# Reshaping a helical minibinder for TRAPPC6B

The target is trafficking protein particle complex subunit 6B (TRAPPC6B): MADETLFELLHMEMVSHVFDHVEEDEEDHGKHTRVLEGMGFRVGQGLIERLTKDSPSFKDDLEVMKFVCKDLWTILFNKQIDNLRTNHQGTYVLQDNRFMLLTQLSSSKQYLEEAPKFLPYTCGLVKGALSNLGINCTVSAEVAVMPACKFQVVISRT

The starting binder has 64 residues: MKKSSESKKDKRARAVRIYRFAQLEEFKTFLEEISDDEDDEKVDRAKKRFKQMRKSYKKQLKNQ

Predicted starting complex, target first:
């Protein structure tokens, strides 16, 4: 409980440092996003490497996505994804109705407009974890009704 | 009765500590990179705090 709140605030602080100390030119939009995604990617990749000494044998991509929604999400955020939807052609949407990294923002009006800045790190986490499990993908996210959000995973080379 | 080296609860708790340690290590590395370019009191305070938290989680991982 207190530990989760501490790490939410820690992530907010890290986002602030990235935006304060990483310079963006007008021609290079999204550098802050890429830096945050890179951090998440490395953490996610390394985490799965340590957790799975022998690569787990999943029957298909759906079973991998269920692992992400249940086991991984619990490790990262102390809850499971609330809803997993798929078009069965490589697109998955993970819905979290009370996303941990937005909880403190939803109680503070001064951060509401900046909520999208707090999603790229987690997009990186998911992408890095999936990469270690043998899945190349694109992960994007959008804020729903605060603090709800959706993560879209589009698997490459299906 | 089956013996296991770790229960499910213990495996999850260890996984959380592994995640937290990795997260702190990544953040510390970033702060070190920007502090080489700037003298910033807020960055220095963050580095010290992250170092202490990282040390605590590293100790927890060793002690299990």
């Amino acid at each position: 409980m207190a530990d989760e709140t501490l790490f939410e605030l820690l992530h907010m602080e890290m986002v602030s440092h990235v935006f304060d100390h990483v310079e963006e030119d007008e021609e290079d939009h999204g550098k802050h996003t890429r830096v945050l995604e890179g951090m998440g990617f490395r953490v996610g990749q390394g985490l799965i490497e340590r957790l799975t000494k022998d690569s787990p044998s999943f029957k298909d991509d759906l079973e991998v996505m269920k692992f992400v929604c249940k086991d991984l999400w619990t490790i990262l955020f102390n809850k499971q994804i609330d809803n997993l939807r798929t078009n069965h052609q490589g697109t998955y949407v993970l819905q979290d109705n009370r996303f941990m990294l937005l909880t403190q923002l939803s109680s503070s009006k001064q951060y509401l407009e900046e909520a999208p800045k707090f999603l790229p790190y987690t997009c990186g986490l998911v992408k890095g974890a999936l990469s270690n499990l043998g899945i190349n993908c694109t992960v994007s996210a959008e804020v729903a009704v605060m603090p709800a959000c959706k993560f879209q995973v589009v698997i490459s080379r299906t | 009765m089956k013996k296991s080296s770790e229960s499910k609860k213990d495996k999850r708790a260890r996984a959380v500590r592994i995640y937290r340690f990795a997260q702190l290590e990544e953040f510390k590395t970033f702060l070190e990179e920007i502090s080489d370019d700037e003298d910033d009191e807020k960055v220095d305070r963050a580095k010290k705090r992250f170092k202490q938290m990282r040390k605590s989680y590293k100790k927890q991982l060793k002690n299990q």

Every structure and outcome here is a computer prediction, with no experimental confirmation.

The site is mostly helical, with a hydrophobic stretch formed by target F7, L10, M14, M39, V43, L47 and I75. Polar target residues such as E13, H17, H21 and R42 accompany it. The binder lays its first helix along this surface, presenting Y19, F27 and F30, while its E26 forms a salt bridge with target R42. Its second helix touches the target's N-terminal region, from D3 to H21.

Each round makes substitutions in the template, meaning the best design so far, and is compared with it.

## Round 1: R20F + F30Y

Given R20F + F30Y, the binder is predicted to bind worse, so the starting design remains the template.

Both positions lie in the first helix. Binder R20 touches target F7, and phenylalanine extends that to L6 and L10, but binder Q23 and L24 lose their own contacts with F7. Binder Y30 keeps the neighbours F30 had. The ring at 20 may crowd nearby side chains, or the hydroxyl at 30 may suit its largely hydrophobic surroundings poorly.

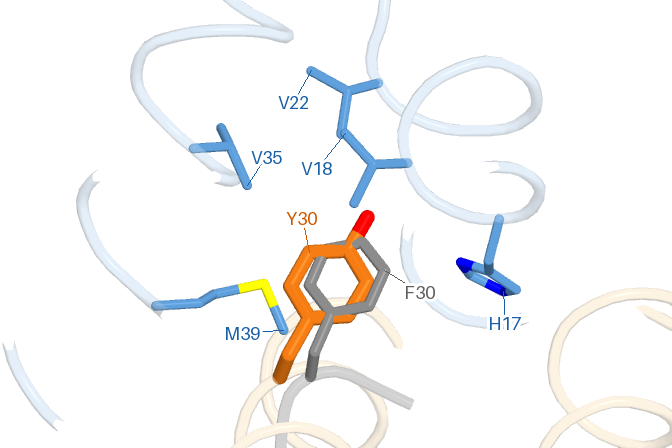
F30Y, with the old side chain in gray, the new one in orange, and target H17, V18, V22, V35 and M39 in blue. Only one of the repeated predictions is pictured each time, with dashes for its possible hydrogen bonds; the discussion ignores those that don't recur across predictions.

## Round 2: A22L + K28Q + K42R + M53F

With A22L + K28Q + K42R + M53F, predicted binding comes out stronger, and all four enter the template.

In the first helix, binder A22 only grazes target V43, whereas leucine reaches target G46, L47 and R50. In the second, binder K42 hardly meets target H17. Arginine rests against it, hydrogen-bonds to target S16 and forms a salt bridge with D20, as its broad charged tip allows. Binder position 28 makes no lasting contact either way, and F53 keeps target L6 but gives up F7. Binder L22 and R42 are plausible contributors, though neither is tested alone.

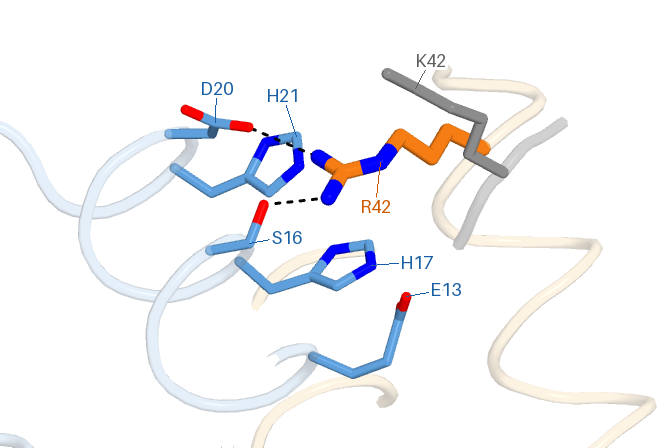
K42R beside target S16, H17 and D20.

## Round 3: Y19W + F27E + R42Q + F53H

With Y19W + F27E + R42Q + F53H in place, the binder is expected to bind far worse. The template stands.

Binder F27 spans target L10, E13, M14 and H17, but glutamate retains only M14 and brings a negative charge to a partly oily, partly acidic patch. Binder Q42 loses the links to target S16 and D20. These losses probably outweigh anything gained as binder W19 trades target L125 for F7 and I75, or binder H53 adds target L10.

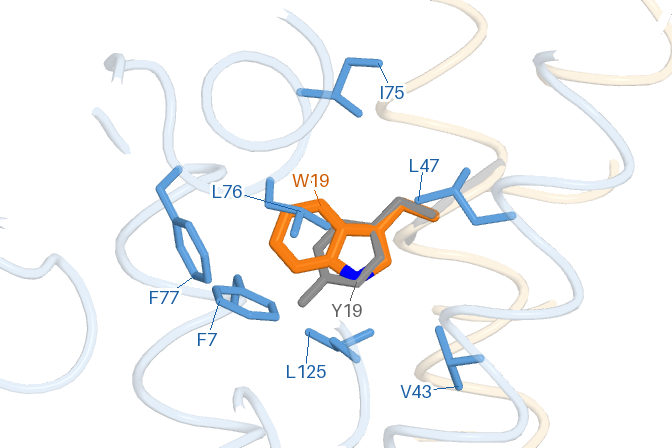
Y19W among target F7, V43, L47, I75, L76 and L125.

## Round 4: F27Y + D40S

The prediction for F27Y + D40S places it below the template, and neither substitution is kept.

Binder Y27 preserves the phenylalanine's contacts and adds hydrogen bonds to target E13 and H17. In the binder's loop, S40 loses a faint contact with target H21, while binder D37 gains a hydrogen bond to it. The contacts do not explain the decline, although a new hydrogen bond need not repay the cost of removing a hydroxyl from water.

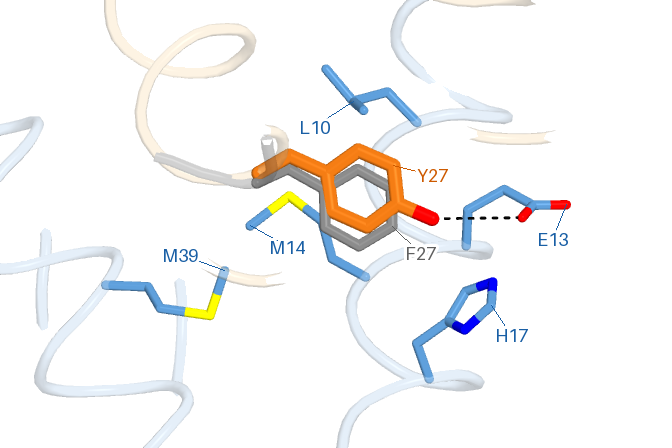
F27Y against target L10, E13, M14 and H17.

## Round 5: I18A + E26N + R42E + R49Q

With I18A + E26N + R42E + R49Q, computed affinity falls sharply, leaving the template unchanged.

Binder A18 scarcely reaches target L47 and R50, where isoleucine sat snugly. Binder N26 cannot keep the salt bridge to target R42, and binder E42 faces target D20 with a like charge in place of an opposite one. Binder Q49 loses only a marginal contact with target E13. Disrupting both charge pairs while thinning the packing is a likely explanation.

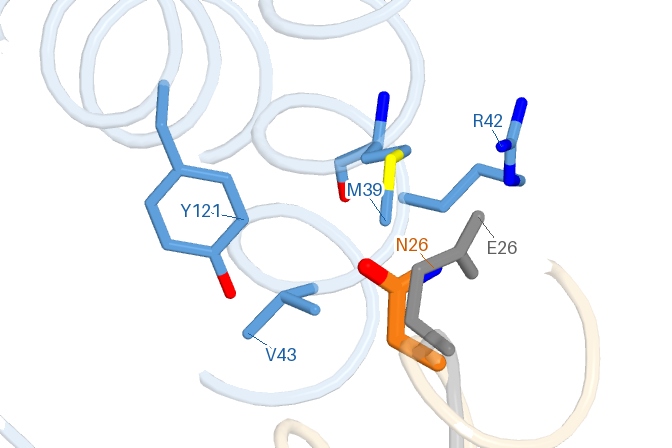
E26N near target M39, R42, V43 and Y121.

## Round 6: K11I + L22F + L24F + D40L

If the binder is given K11I + L22F + L24F + D40L, it is predicted to bind far worse. The set is dropped.

No reliable placement emerges, so the new contacts are unknown. In the template, binder L22 lies against target G46, L47 and R50, and binder L24 against target F7 and L10, while binder K11 and D40 make little or no contact. The rings may be too bulky for spaces that fit leucine.

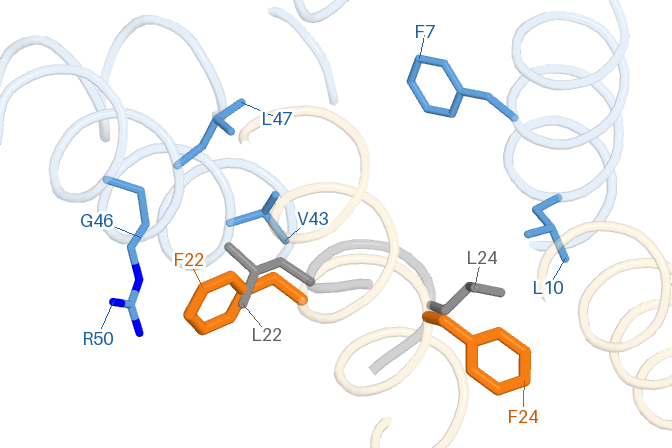
L22F + L24F with target F7, L10, G46, L47 and R50.

## Round 7: I18L + F53I

With I18L + F53I, modelled binding comes out stronger, and this design becomes the template.

Binder position 18, in the first helix, still touches target L47 and R50. Position 53, in the second, still touches target L6. Unchanged partners leave the gain unexplained. Leucine generally favors a helix more than isoleucine does, and either new shape might fit better, but the two effects cannot be separated.

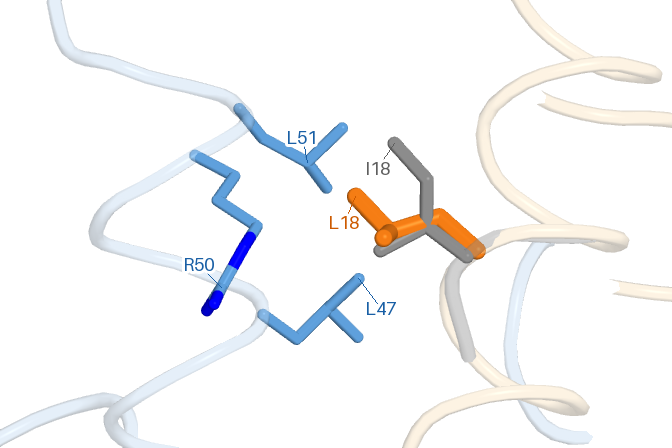
I18L next to target L47, R50 and L51.

## Round 8: R20K + L22M + Q23N + F50I

Carrying R20K + L22M + Q23N + F50I, the binder is expected to bind much more weakly, so the template stays.

These conservative-looking substitutions shed many contacts. Binder position 20 lets go of target D3 and F7, position 23 of target L10, M14 and Y121, and second-helix position 50 of target L10 and E13. Binder M22 meets target V43 instead of G46 and L47, and the whole binder shifts. Reach and shape seem to matter even within a chemical class.

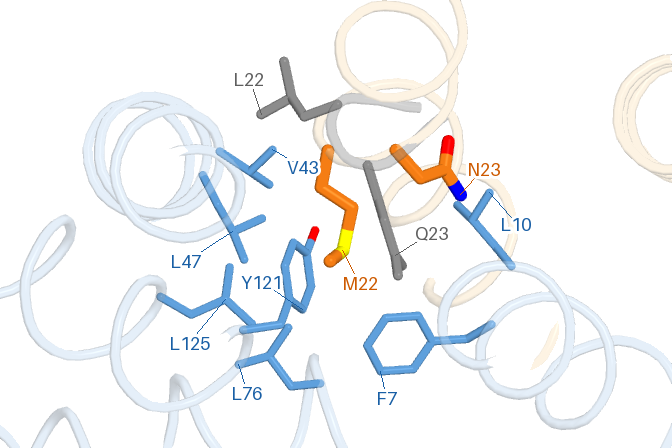
Q23N + L22M with target F7, L10, V43, L47 and Y121.

## Round 9: Q23F + I53F

Q23F + I53F ranks below the template in predicted binding and is set aside.

Binder F23 keeps the glutamine's partners and adds target F7 and H11, while binder F53 adds target L10. However, binder L24 and F27 both lose target L10. The added rings may gain their contacts at the expense of well-placed neighbours.

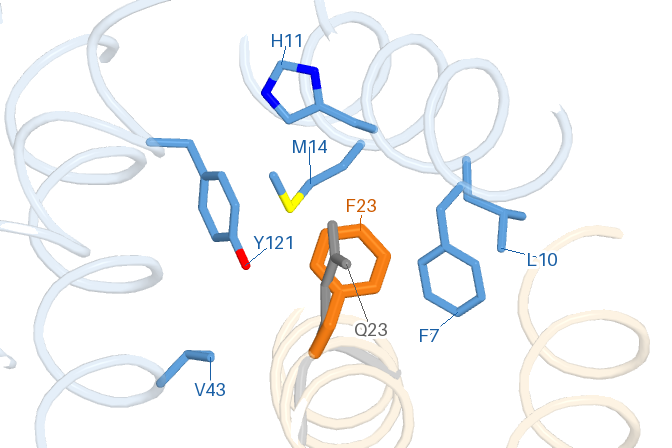
Q23F among target F7, L10, H11, M14 and Y121.

## Round 10: R12Q + R20M + I34Y + I53F

With R12Q + R20M + I34Y + I53F, predicted affinity stays about where it was, and the template is retained.

Along the binder's first helix, Q12 loosens the contact with target T74, M20 exchanges target D3 for L6 while keeping F7, and Y34 adds target V22 to H21. Binder F53 still meets target L6. Elsewhere contacts both form and break, so gains and losses may roughly cancel.

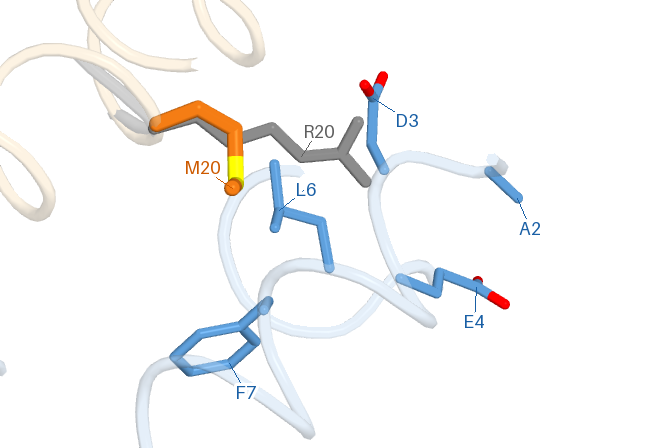
R20M beside target D3, L6 and F7.

## Round 11: Q23F + I34A

Given Q23F + I34A, the binder is predicted to bind far worse. Neither is carried forward.

Binder F23 again adds target F7 and H11, and binder L24 and F27 again lose target L10. This time L24 also loses target F7. Binder A34 still touches target H21, though alanine offers less surface than isoleucine. The echo of round 9 suggests that phenylalanine at 23 disturbs its neighbours, although it never appears alone.

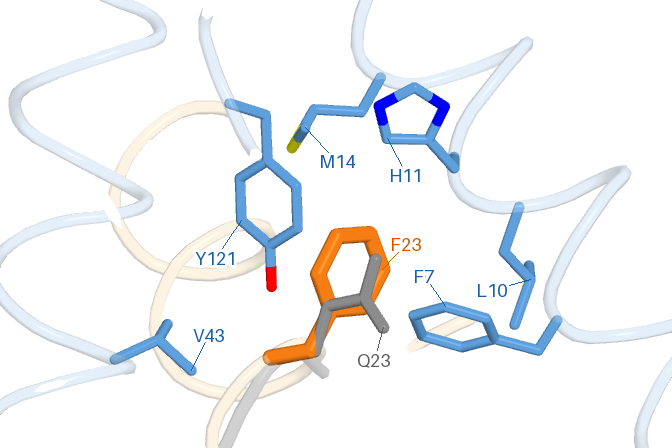
Q23F facing target F7, L10, H11, M14 and Y121.

## Round 12: E26R + F27L + F30E + E38K

With E26R + F27L + F30E + E38K, computed binding comes out far weaker, and the template holds.

The variant has no dependable bound arrangement, so only the old contacts offer clues. Binder R26 would confront target R42 with another positive charge. Binder L27 removes the ring lying over target L10 and M14, and binder E30 puts a charge where phenylalanine met target V18, V22 and M39. Binder E38, in the loop, only brushed target H21.

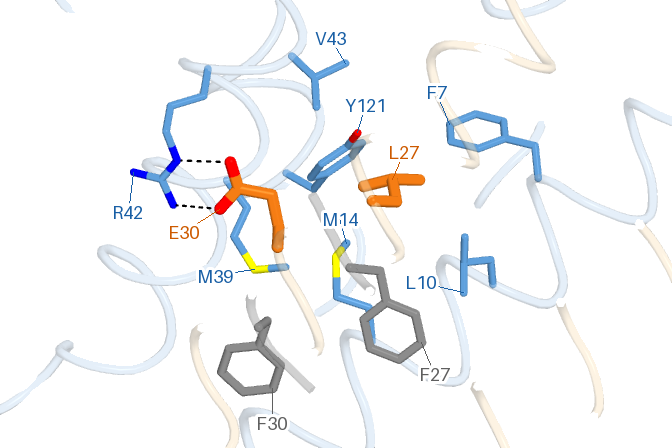
F27L + F30E with target L10, M14, M39, R42 and V43.

## Round 13: Y19S + R49K

With Y19S + R49K in place, the binder is expected to bind about equally well, so the template is unchanged.

Binder Y19 contacts target V43, L47, L76 and L125, of which serine keeps only L47. Binder position 49 remains at the fringe, near target L9. New contacts from binder V16 and R20, including a hydrogen bond from R20 to the backbone of target D3, may compensate. A residue with many neighbours is not necessarily indispensable.

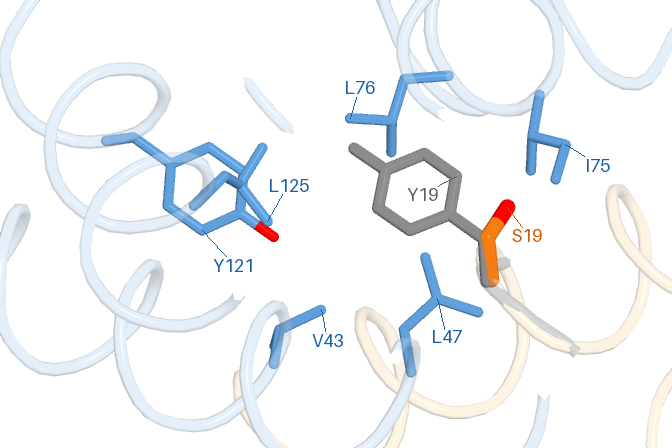
Y19S near target V43, L47, L76 and L125.

## Round 14: I34V + V43I

The prediction puts I34V + V43I below the template, and the pair is discarded.

Binder positions 34 and 43 approach target H21 from different helices, and both still touch it after one shrinks and the other grows. The contacts give no clear cause, but the fit around this histidine may be sensitive to shape.

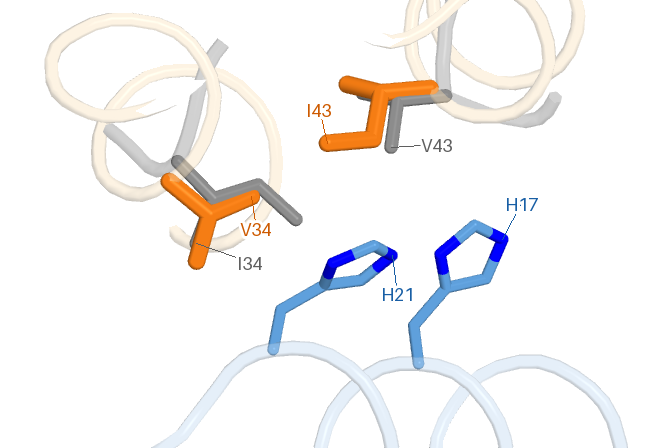
Binder V43I + I34V by target H17 and H21.

## Round 15: R12F + Q23K + R42K + K47R

With R12F + Q23K + R42K + K47R, modelled affinity drops steeply. The template stays.

The variant cannot be placed with confidence. Binder K23 would bring a charge among target L10, M14 and Y121, and binder K42 gives up the arginine that engages target S16, H17 and D20. Either could hurt, as could replacing binder R12 beside target T74. Binder K47 had no stable contact to lose.

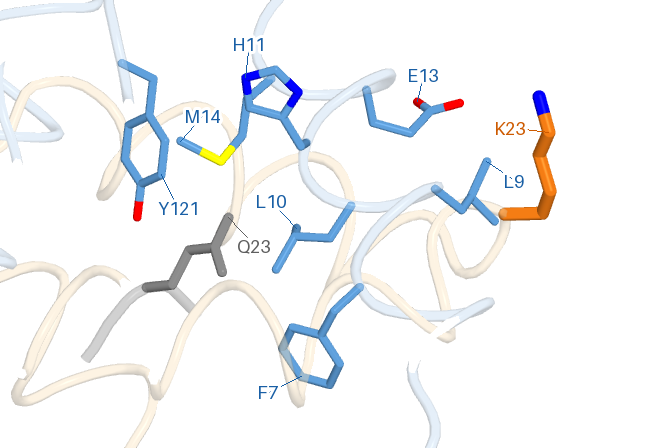
Q23K, laid onto the earlier design's pose, with target L10, M14 and Y121.

## Round 16: L18A + E26M + I34L + D40E

If given L18A + E26M + I34L + D40E, the binder is predicted to bind worse, so none is adopted.

The binder sits differently on the target. Its M26 loses the salt bridge to target R42 and settles among target residues including F7, L10, M14 and Y121. Binder A18 moves from target L47 and R50 to L51, binder L34 moves from target H21 to H17, and binder E40 makes no lasting contact. The salt bridge may help hold the first helix in register.

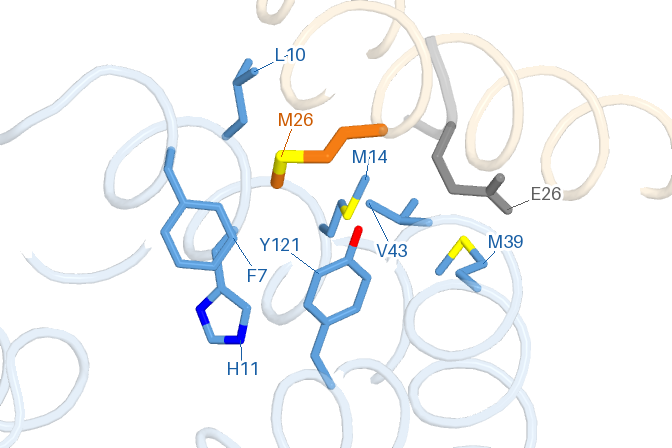
E26M among target F7, L10, H11, M14, V43 and Y121.

## Round 17: L24M + E26D

With L24M + E26D, predicted binding comes out far weaker, and the template is kept.

No trustworthy pose is found. Aspartate preserves the charge of binder E26 but is a carbon shorter, perhaps too short to pair with target R42 while resting on M39 and V43. Replacing binder L24, which covers target F7 and L10, could also be responsible.

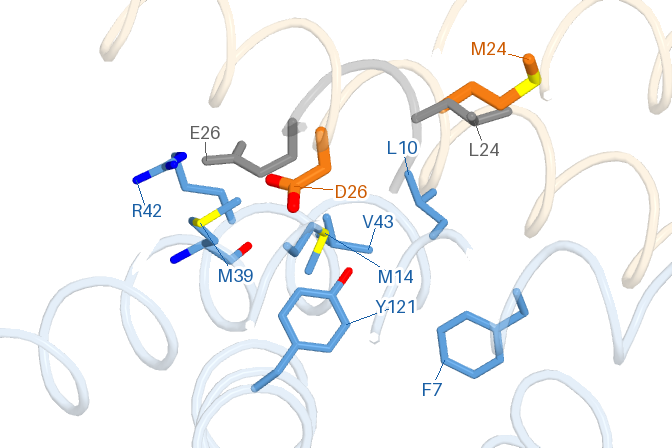
E26D + L24M with target F7, L10, M39, R42 and V43.

## The best design: I18L + A22L + K28Q + K42R + M53I

The round 7 template is the best overall, with predicted binding far better than the start's.

Its sequence is: MKKSSESKKDKRARAVRLYRFLQLEEFQTFLEEISDDEDDERVDRAKKRFKQIRKSYKKQLKNQ

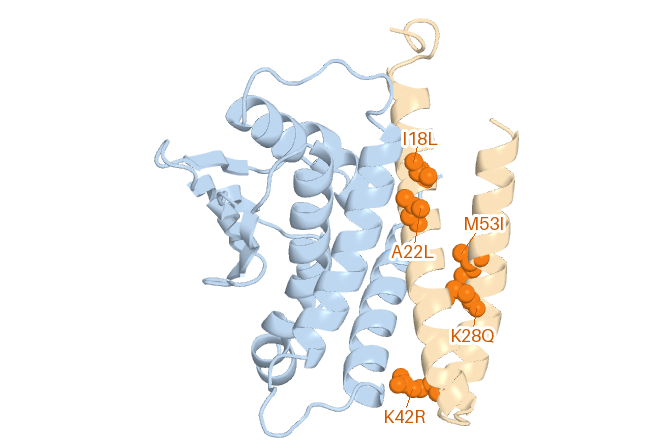
The final complex, with the target in pale blue, the binder in pale orange and side chains that differ from the start as orange spheres.

## What this target wants

The predictions favor a first helix that covers the hydrophobic stretch with well-fitted side chains: leucines at binder 18, 22 and 24, phenylalanines at 27 and 30, and a neutral glutamine at 23. Binder F50 and I53 extend the cover to target L10 and L6, while binder I34 and V43 meet target H21. Binder positions 19 and 49 appear more forgiving.

They also favor two long, charged side chains: glutamate at binder 26 facing target R42, and arginine at binder 42 facing target D20.

Designs fare worse in the predictions when they shorten, neutralize or reverse those side chains, put charges at binder 23, 27 or 30, add hydroxyls to the rings at 27 or 30, or place phenylalanine at 20, 22, 23 or 24. All these preferences are inferred from combined substitutions, but together they suggest that fit and charge pairing matter more here than simply adding contacts.